# An antibody Fv against an ArsR-family regulator

The starting design was an antibody Fv modelled against an ArsR-family DNA-binding transcriptional regulator from Cytophagales, possibly one domain of it. Structures and binding outcomes here are all predictions, with no experimental measurements behind them.

Target: MDTKSLTRMAKSLSDPHRLLLLKEIAKGTNRGCPDLYEFVPISQPSMSQHLKSLTESGLIETYKEGRKMHLAINDEKLQEPTSFIQSLKSN

Starting design: VH: EVQLVESGGGLVQPGGSLRLSCAASGFDDGPGIIHWVRQAPGKGLEWVASIGMSSGITSYADSVKGRFTISADTSKNTAYLQMNSLRAEDTAVYYCARTVYLDPLSPNGPIDFYWGQGTLVTVSS VL: DIQMTQSPSSLSASVGDRVTITCRASQSINNQLAWYQQKPGKAPKLLIYSASSLDSGVPSRFSGSRSGTDFTLTISSLQPEDFATYYCQQYYSGRWTFGQGTKVEIK

The predicted pose of the binder on its target:
Amino acid sequence: MDTKSLTRMAKSLSDPHRLLLLKEIAKGTNRGCPDLYEFVPISQPSMSQHLKSLTESGLIETYKEGRKMHLAINDEKLQEPTSFIQSLKSN
Amino acid sequence: EVQLVESGGGLVQPGGSLRLSCAASGFDDGPGIIHWVRQAPGKGLEWVASIGMSSGITSYADSVKGRFTISADTSKNTAYLQMNSLRAEDTAVYYCARTVYLDPLSPNGPIDFYWGQGTLVTVSS
Amino acid sequence: DIQMTQSPSSLSASVGDRVTITCRASQSINNQLAWYQQKPGKAPKLLIYSASSLDSGVPSRFSGSRSGTDFTLTISSLQPEDFATYYCQQYYSGRWTFGQGTKVEIK
Repeated sequence: MDTKSLTRMAKSLSDPHRLLLLKEIAKGTNRGCPDLYEFVPISQPSMSQHLKSLTESGLIETYKEGRKMHLAINDEKLQEPTSFIQSLKSN
Repeated sequence: EVQLVESGGGLVQPGGSLRLSCAASGFDDGPGIIHWVRQAPGKGLEWVASIGMSSGITSYADSVKGRFTISADTSKNTAYLQMNSLRAEDTAVYYCARTVYLDPLSPNGPIDFYWGQGTLVTVSS
Repeated sequence: DIQMTQSPSSLSASVGDRVTITCRASQSINNQLAWYQQKPGKAPKLLIYSASSLDSGVPSRFSGSRSGTDFTLTISSLQPEDFATYYCQQYYSGRWTFGQGTKVEIK
């Protein structure tokens, strides 16, 4: 993992709304996640900006099913910051 | 087929209480957000309250805050509006509406708005 | 709360006329504005969302536009079924507000 990729992910994680969004997305299944506006009642432009940050960092993936856009955690991408943090441990 | 069905309207005296129900059925896009909007006879539309059906997060118009309580029973896919300390100016047709944001990645993404048929509340001696 | 000032409060028009209704928001609401049509005894019917996007099944004679905080609903050629009351609504905040309505009557 390069430093730029790690930095993008860290910046995306540094916002309370984005942390809440990730938690709610993670509760979803293959059938999709709940409507995020129930949990984070912000404007459409603000929601779009937060989700753009999460997708550009690679932390979430999107796919369309029917008329609705669905969101899912990118489990593979989550390993990169996890591995980095674990590599810093004194043991 | 999607449906929103309001019920519980009727005639009530000032100071009285009434509970409205909004039953949602046929929706395949999640629980969504339920809103109550009222319209006094010959008047315009006024938002009253909203609830996230999964989250339970609520909001209220200032005109009803402290007197009305919105709640949800997700197992029945039904929202409720408990109306206490009713006043003559609360006389209106009460509509429930359901919204779902279809594309949260778009700042101008489409929203599905569904409206029920309305239920009449008359507050009169 | 965000105030929506709608004008005119009523207008008279003939079939075939071009009709324009305006709403002004008291602050920026981006494009998060809807237009509704309501006939007596019926629930409001969504016409336009996101200021200019037609809802499914809405005739193309209806259009919406935005200039800053000013929003316009246009009916390019009025039909008999278009005589109704029209409302704008902001949904930028979770505390919805509506314009006071515009009654379009037959001349």

Numbering is sequential along each chain, and binder residues are labelled VH or VL. CDR-H2 hydrogen-bonded to target Glu38 and lay against Phe39. CDR-H3 ran from target Tyr37 and Gln44 to a largely hydrophobic patch of Leu51, Thr62, Met69 and Leu71. The VL loops touched target Ser43, Gln44 and Pro45.

## CDR-H2 and the surrounding loops

In simulations of the complex, VH S54R was predicted to bind more favorably than the starting design. Serine had held target Glu38 through a backbone hydrogen bond. Arginine kept that bond and added a salt bridge to the same glutamate, which plausibly outweighed the loss of VH Tyr101's hydrogen bond to target Asp35. This design became the parent.

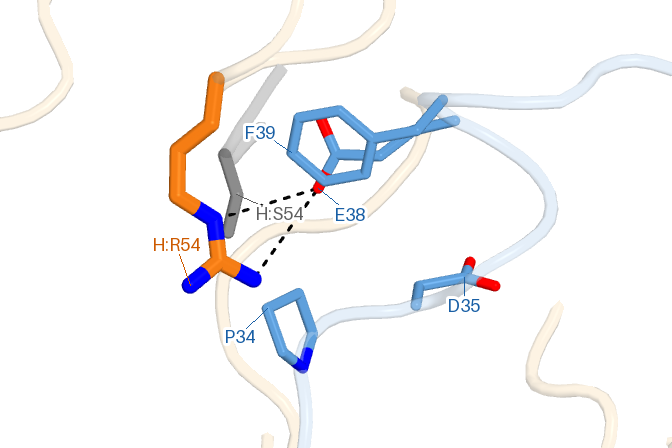
VH S54R near target Asp35, Glu38 and Phe39, with the old side chain gray, the new one orange and target residues blue. These views use one predicted model apiece and draw its polar contacts as dashes; the description keeps to bonds found in a majority of the models.

For VH D29A, I33P and Y101N with VL Y91F, expected binding was far weaker than the parent's. VH Ala29 removed a negative charge near target Asp35, but VH Pro33 lost target Tyr37 and the smaller VH Asn101 lost Gln44. VL Phe91 gave up only a faint contact. The VH Arg54 salt bridge also disappeared, so several losses may have added up.

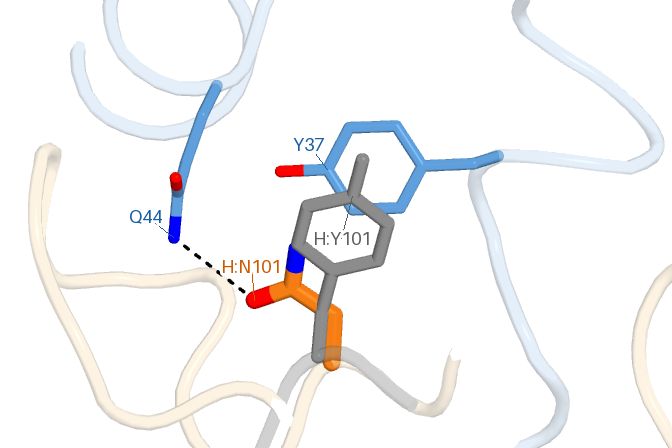
VH Y101N with target Tyr37 and Gln44.

VH M53F, R54L, N108Q and G109S together read as a probable loss in predicted affinity. VH Phe53 and Leu54 kept the backbone bonds to target Glu38, but leucine, now against Phe39, could not form a salt bridge. VH Gln108 remained peripheral, and VH Ser109 lost glycine's backbone bond to target Gln44. Either missing polar contact could have mattered.

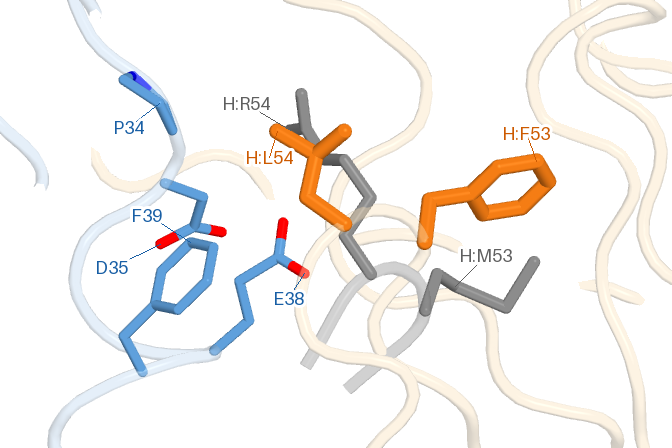
VH R54L and M53F near target Asp35, Glu38 and Phe39.

## The CDR-H3 tip and the VL edge

VH T99V and L105I with VL N30G and Y92V were expected to bind more tightly than the parent. VH Ile105 kept leucine's backbone bond to target Ser48 and its packing on Leu51, Thr62 and Leu71, while trading Met69 for Lys52. VH Val99, like threonine, only grazed target Asp35. The smaller VL residues gave up packing on target Ser43 and Pro45, and VL Gln32 lost its hydrogen bond to Gln44.

Isoleucine may have fitted the patch better, but the contacts did not explain the gain, and no mutation was tested alone. All four were carried into the new parent, where VH Arg54 lay against target Phe39 without its salt bridge.

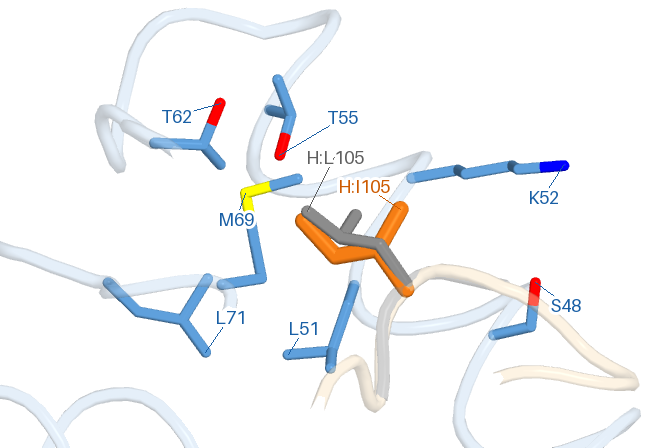
VH L105I among target Ser48, Leu51, Lys52, Thr62, Met69 and Leu71.

With VL S93I, the design ranked alongside the parent in predicted binding. Serine had made no stable contact, and isoleucine only brushed target Pro41, probably burying too little surface to matter. The parent was kept.

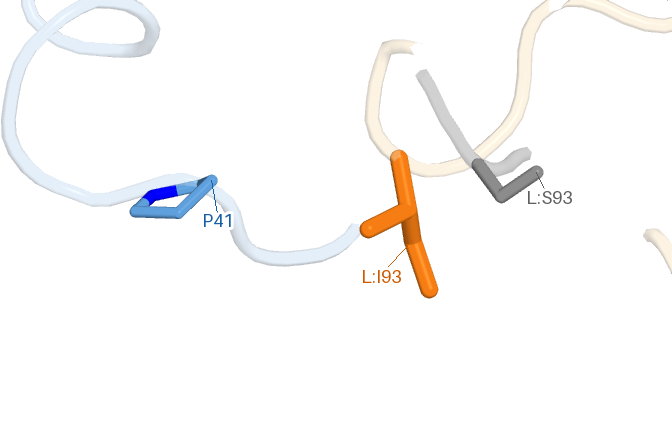
VL S93I beside target Pro41.

In simulations, VL G94Q was predicted to bind about as favorably as the parent. Glutamine grazed target Tyr37 and Pro41, where glycine had made no lasting contact. Elsewhere, VH Asp29 paired with target Lys68 and VH Ile105 reached Met69, without net benefit. The mutation was not carried forward.

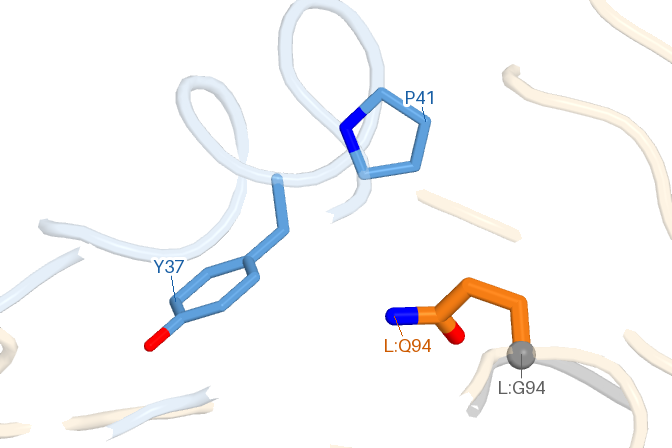
VL G94Q near target Tyr37 and Pro41.

## The VH loops from Glu38 to Lys68

For VH I33W, S55W, P104S and G109A, expected binding was far weaker than the parent's. No reliable bound arrangement emerged, leaving only the old contacts to reason from. VH Ile33 had packed on target Tyr37 and Glu38, VH Ser55 had hydrogen-bonded to Glu38, and VH Pro104 had rested on Leu51. The tryptophans may have crowded the Glu38 site, while replacing proline and glycine could have reshaped CDR-H3.

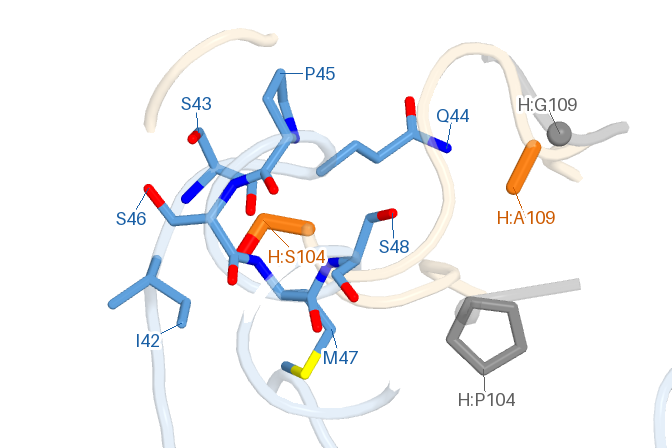
VH P104S and G109A laid onto the parent's pose, near target Gln44, Pro45 and Ser48.

VH R54Y, S55K, D103W and P107W read as a large loss in predicted affinity. The model could not place this design confidently. In the parent, VH Arg54 and Ser55 had gripped target Glu38, VH Asp103 had touched Met69, and VH Pro107 had sat on Pro45 and Ser48. Lysine might seem suited to a glutamate, but serine's close hydrogen bonding may have depended on its small size.

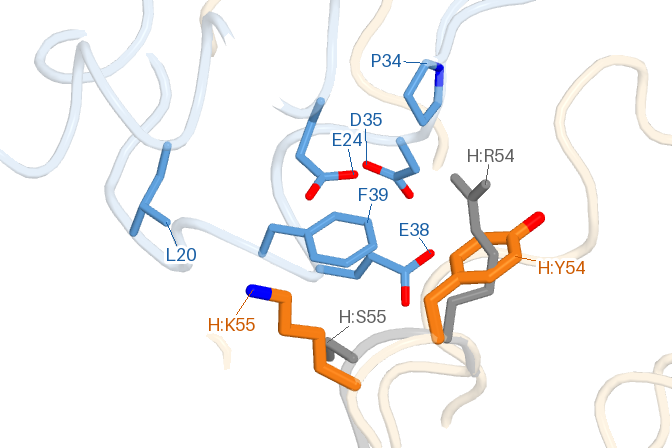
VH R54Y and S55K laid onto the parent's pose, near target Asp35, Glu38 and Phe39.

VH D29E was expected to bind about as tightly as the parent. Aspartate had only skimmed target Cys33 and Pro34, whereas the longer glutamate formed a salt bridge with Lys68. Exposed ion pairs often barely repay the cost of shedding water, which may have applied here. The parent stayed unchanged.

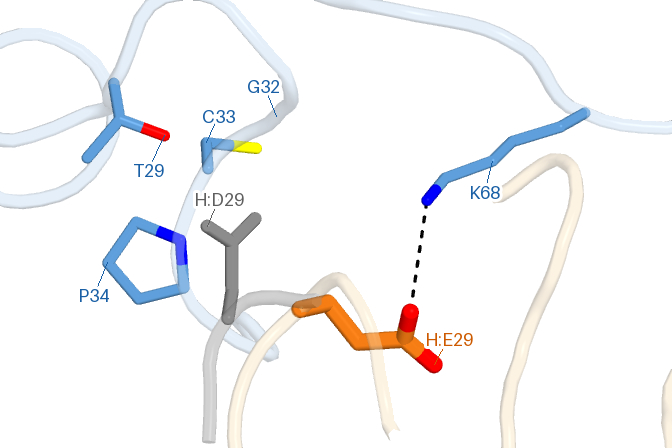
VH D29E near target Cys33, Pro34 and Lys68.

With VH I33R, S55K and D112Y plus VL V92H, the design ranked far below the parent in predicted binding. Its position on the target was uncertain. Long, positive side chains replaced the compact VH Ile33 and Ser55 beside target Glu38, and tyrosine removed the charge that had paired VH Asp112 with target Arg67. Those changes seemed likelier causes than replacing VL Val92, which had hardly touched target Ser43.

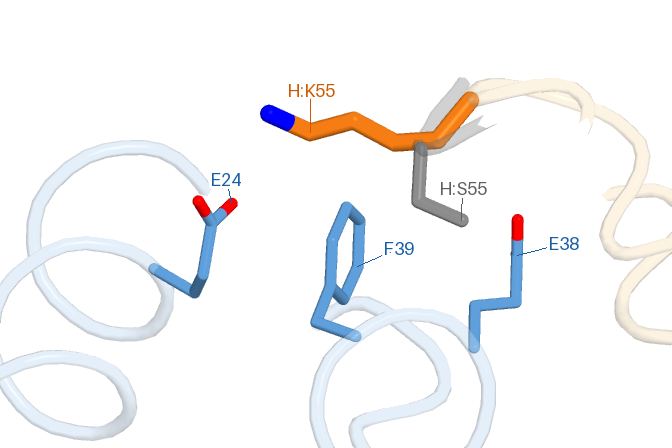
VH S55K with target Glu24, Glu38 and Phe39.

## CDR-H3 and its neighbors along the Gln44–Lys52 helix

In simulations, VH S106D with VL Q32T, S53T and D55E was predicted to bind about as favorably as the parent. VH position 106 remained marginal, and neither CDR-L2 position engaged the target. VL Thr32 kept target Gln44 but lost Pro45. A new backbone bond from VL Val92 to target Gln44 may have offset reduced packing by VH Ile105 and Pro107. These mutations were not retained.

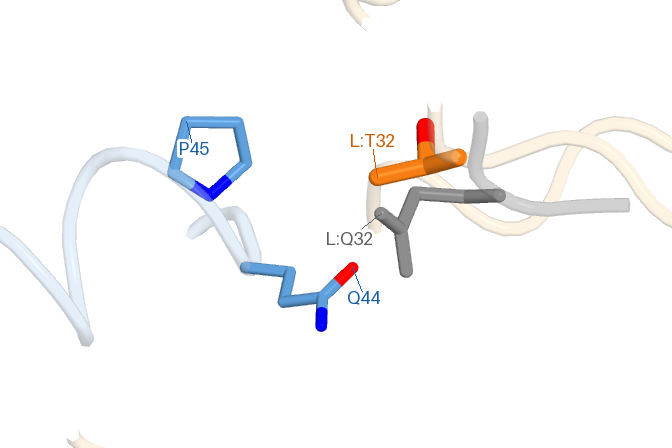
VL Q32T with target Gln44 and Pro45.

For VH Y101V, L102A, I105G and P107R, expected binding was far weaker than the parent's. VH Val101 and Ala102 kept their predecessors' partners, including the backbone bond from position 102 to target Met69. VH Gly105 still bonded to target Ser48 but lost all packing on Leu51, Lys52, Thr62 and Leu71, and VH Arg107 lost Ser48. Uncovering the hydrophobic patch was a likely cost, which a new salt bridge from VH Asp103 to target Lys64 did not repay.

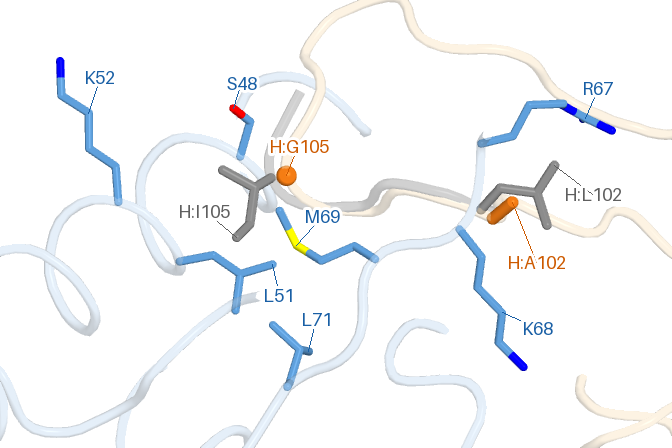
VH I105G and L102A with target Ser48, Leu51, Lys52, Arg67, Met69 and Leu71.

VH G52A, S106Y, P107T and D112N read as a large drop in predicted affinity. VH Ala52 and Tyr106 added packing on target Glu38 and Lys52, respectively. However, VH Thr107 lost target Ser48, neutral VH Asn112 lost the Arg67 salt bridge, and VH Ser55's backbone let go of Glu38. The added packing apparently could not replace these contacts.

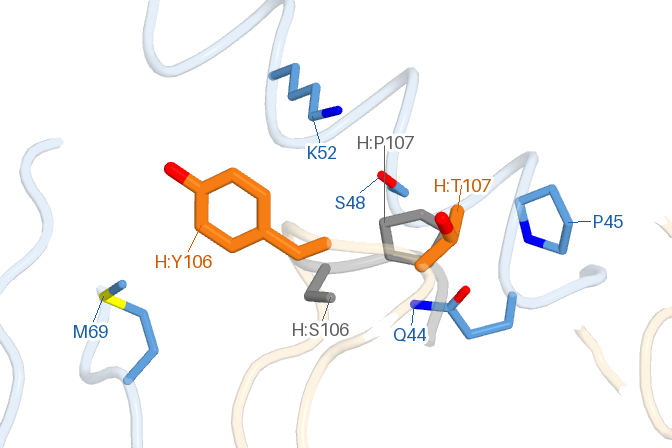
VH P107T and S106Y near target Gln44, Pro45, Ser48 and Lys52.

VH G52K, L102W, I105H and G109Q were expected to bind far more weakly than the parent. No dependable complex was obtained. The glycines had lain at the fringes of target Glu38 and Gln44, perhaps with little room for long side chains. Tryptophan added bulk where VH Leu102 had met target Arg67, Lys68 and Met69, and histidine put a polar ring where VH Ile105 had covered the hydrophobic patch.

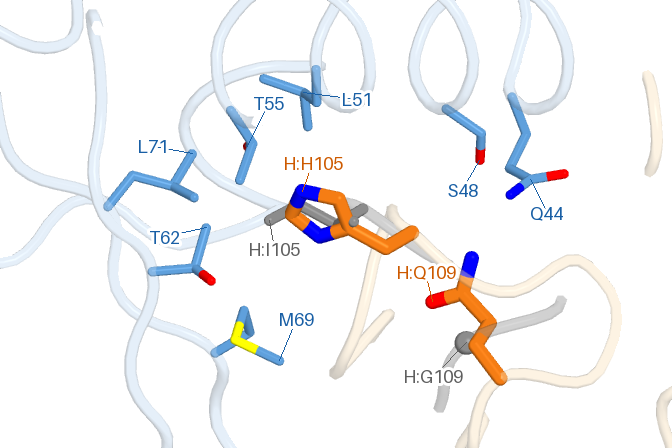
VH I105H and G109Q with target Gln44, Ser48, Leu51, Thr62 and Leu71.

With VH R98Y, P107T and G109R plus VL Y91W, the design ranked far below the parent in predicted binding. Its binding mode was unresolved. Tyrosine removed the charge behind VH Arg98's salt bridge to target Asp35, and threonine replaced the proline resting on Pro45 and Ser48. Larger residues at VH 109 and VL 91 may also have crowded target Gln44.

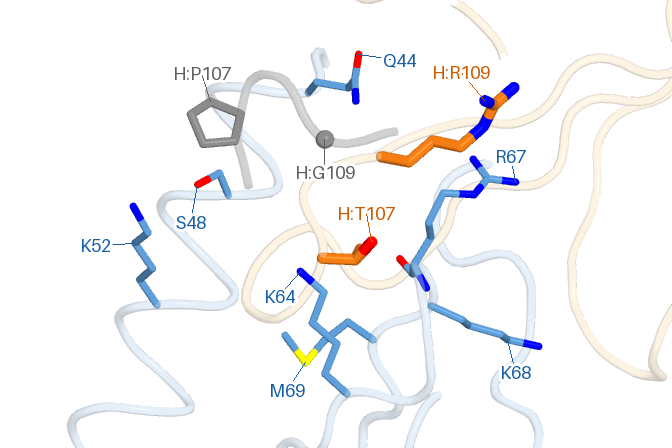
VH P107T and G109R laid onto the parent's pose, near target Gln44, Ser48 and Arg67.

## What the target wants from a binder

The best design carried VH S54R, T99V and L105I with VL N30G and Y92V. It was predicted to bind better than the starting design, with moderate confidence in its interface.

Final design: VH: EVQLVESGGGLVQPGGSLRLSCAASGFDDGPGIIHWVRQAPGKGLEWVASIGMRSGITSYADSVKGRFTISADTSKNTAYLQMNSLRAEDTAVYYCARVVYLDPISPNGPIDFYWGQGTLVTVSS VL: DIQMTQSPSSLSASVGDRVTITCRASQSIGNQLAWYQQKPGKAPKLLIYSASSLDSGVPSRFSGSRSGTDFTLTISSLQPEDFATYYCQQYVSGRWTFGQGTKVEIK

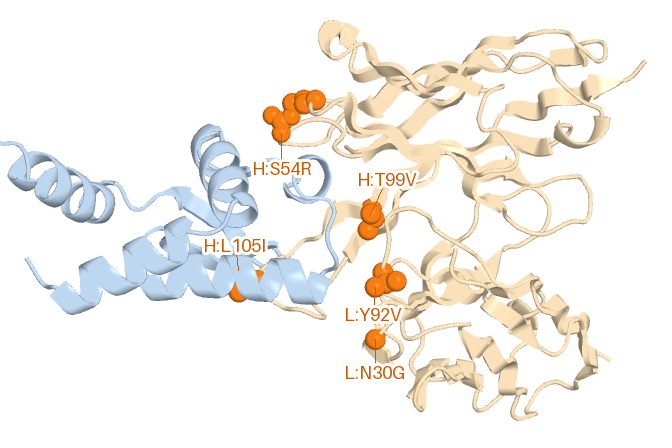
The final complex, with the target pale blue, the binder pale orange and side chains that differ from the start as orange spheres.

The predictions favored a VH-dominated interface. Around target Tyr37, Glu38 and Phe39, they favored compact hydrophobic VH Ile33, aromatic VH Tyr101, small polar VH Ser55 and backbone hydrogen bonds from CDR-H2. VH Arg54 was the only gain traced to a single mutation, although its salt bridge did not persist.

In CDR-H3, they favored a branched aliphatic residue at VH 105 over target Leu51, Thr62 and Leu71, flanked by VH Pro104 and Pro107, with the VH Leu102 backbone bonded to target Met69. Complementary charges remained at VH Arg98 and Asp112, facing target Asp35 and Arg67.

Designs fared worse when they enlarged VH 52, 55 or 109, replaced VH Ile33 or those prolines, put glycine or histidine at VH 105, or removed the charge at VH 98 or 112. These cautions came from combined mutations, so individual blame remained uncertain. Added peripheral contacts at VH 29, VL 93 and VL 94 brought no predicted benefit.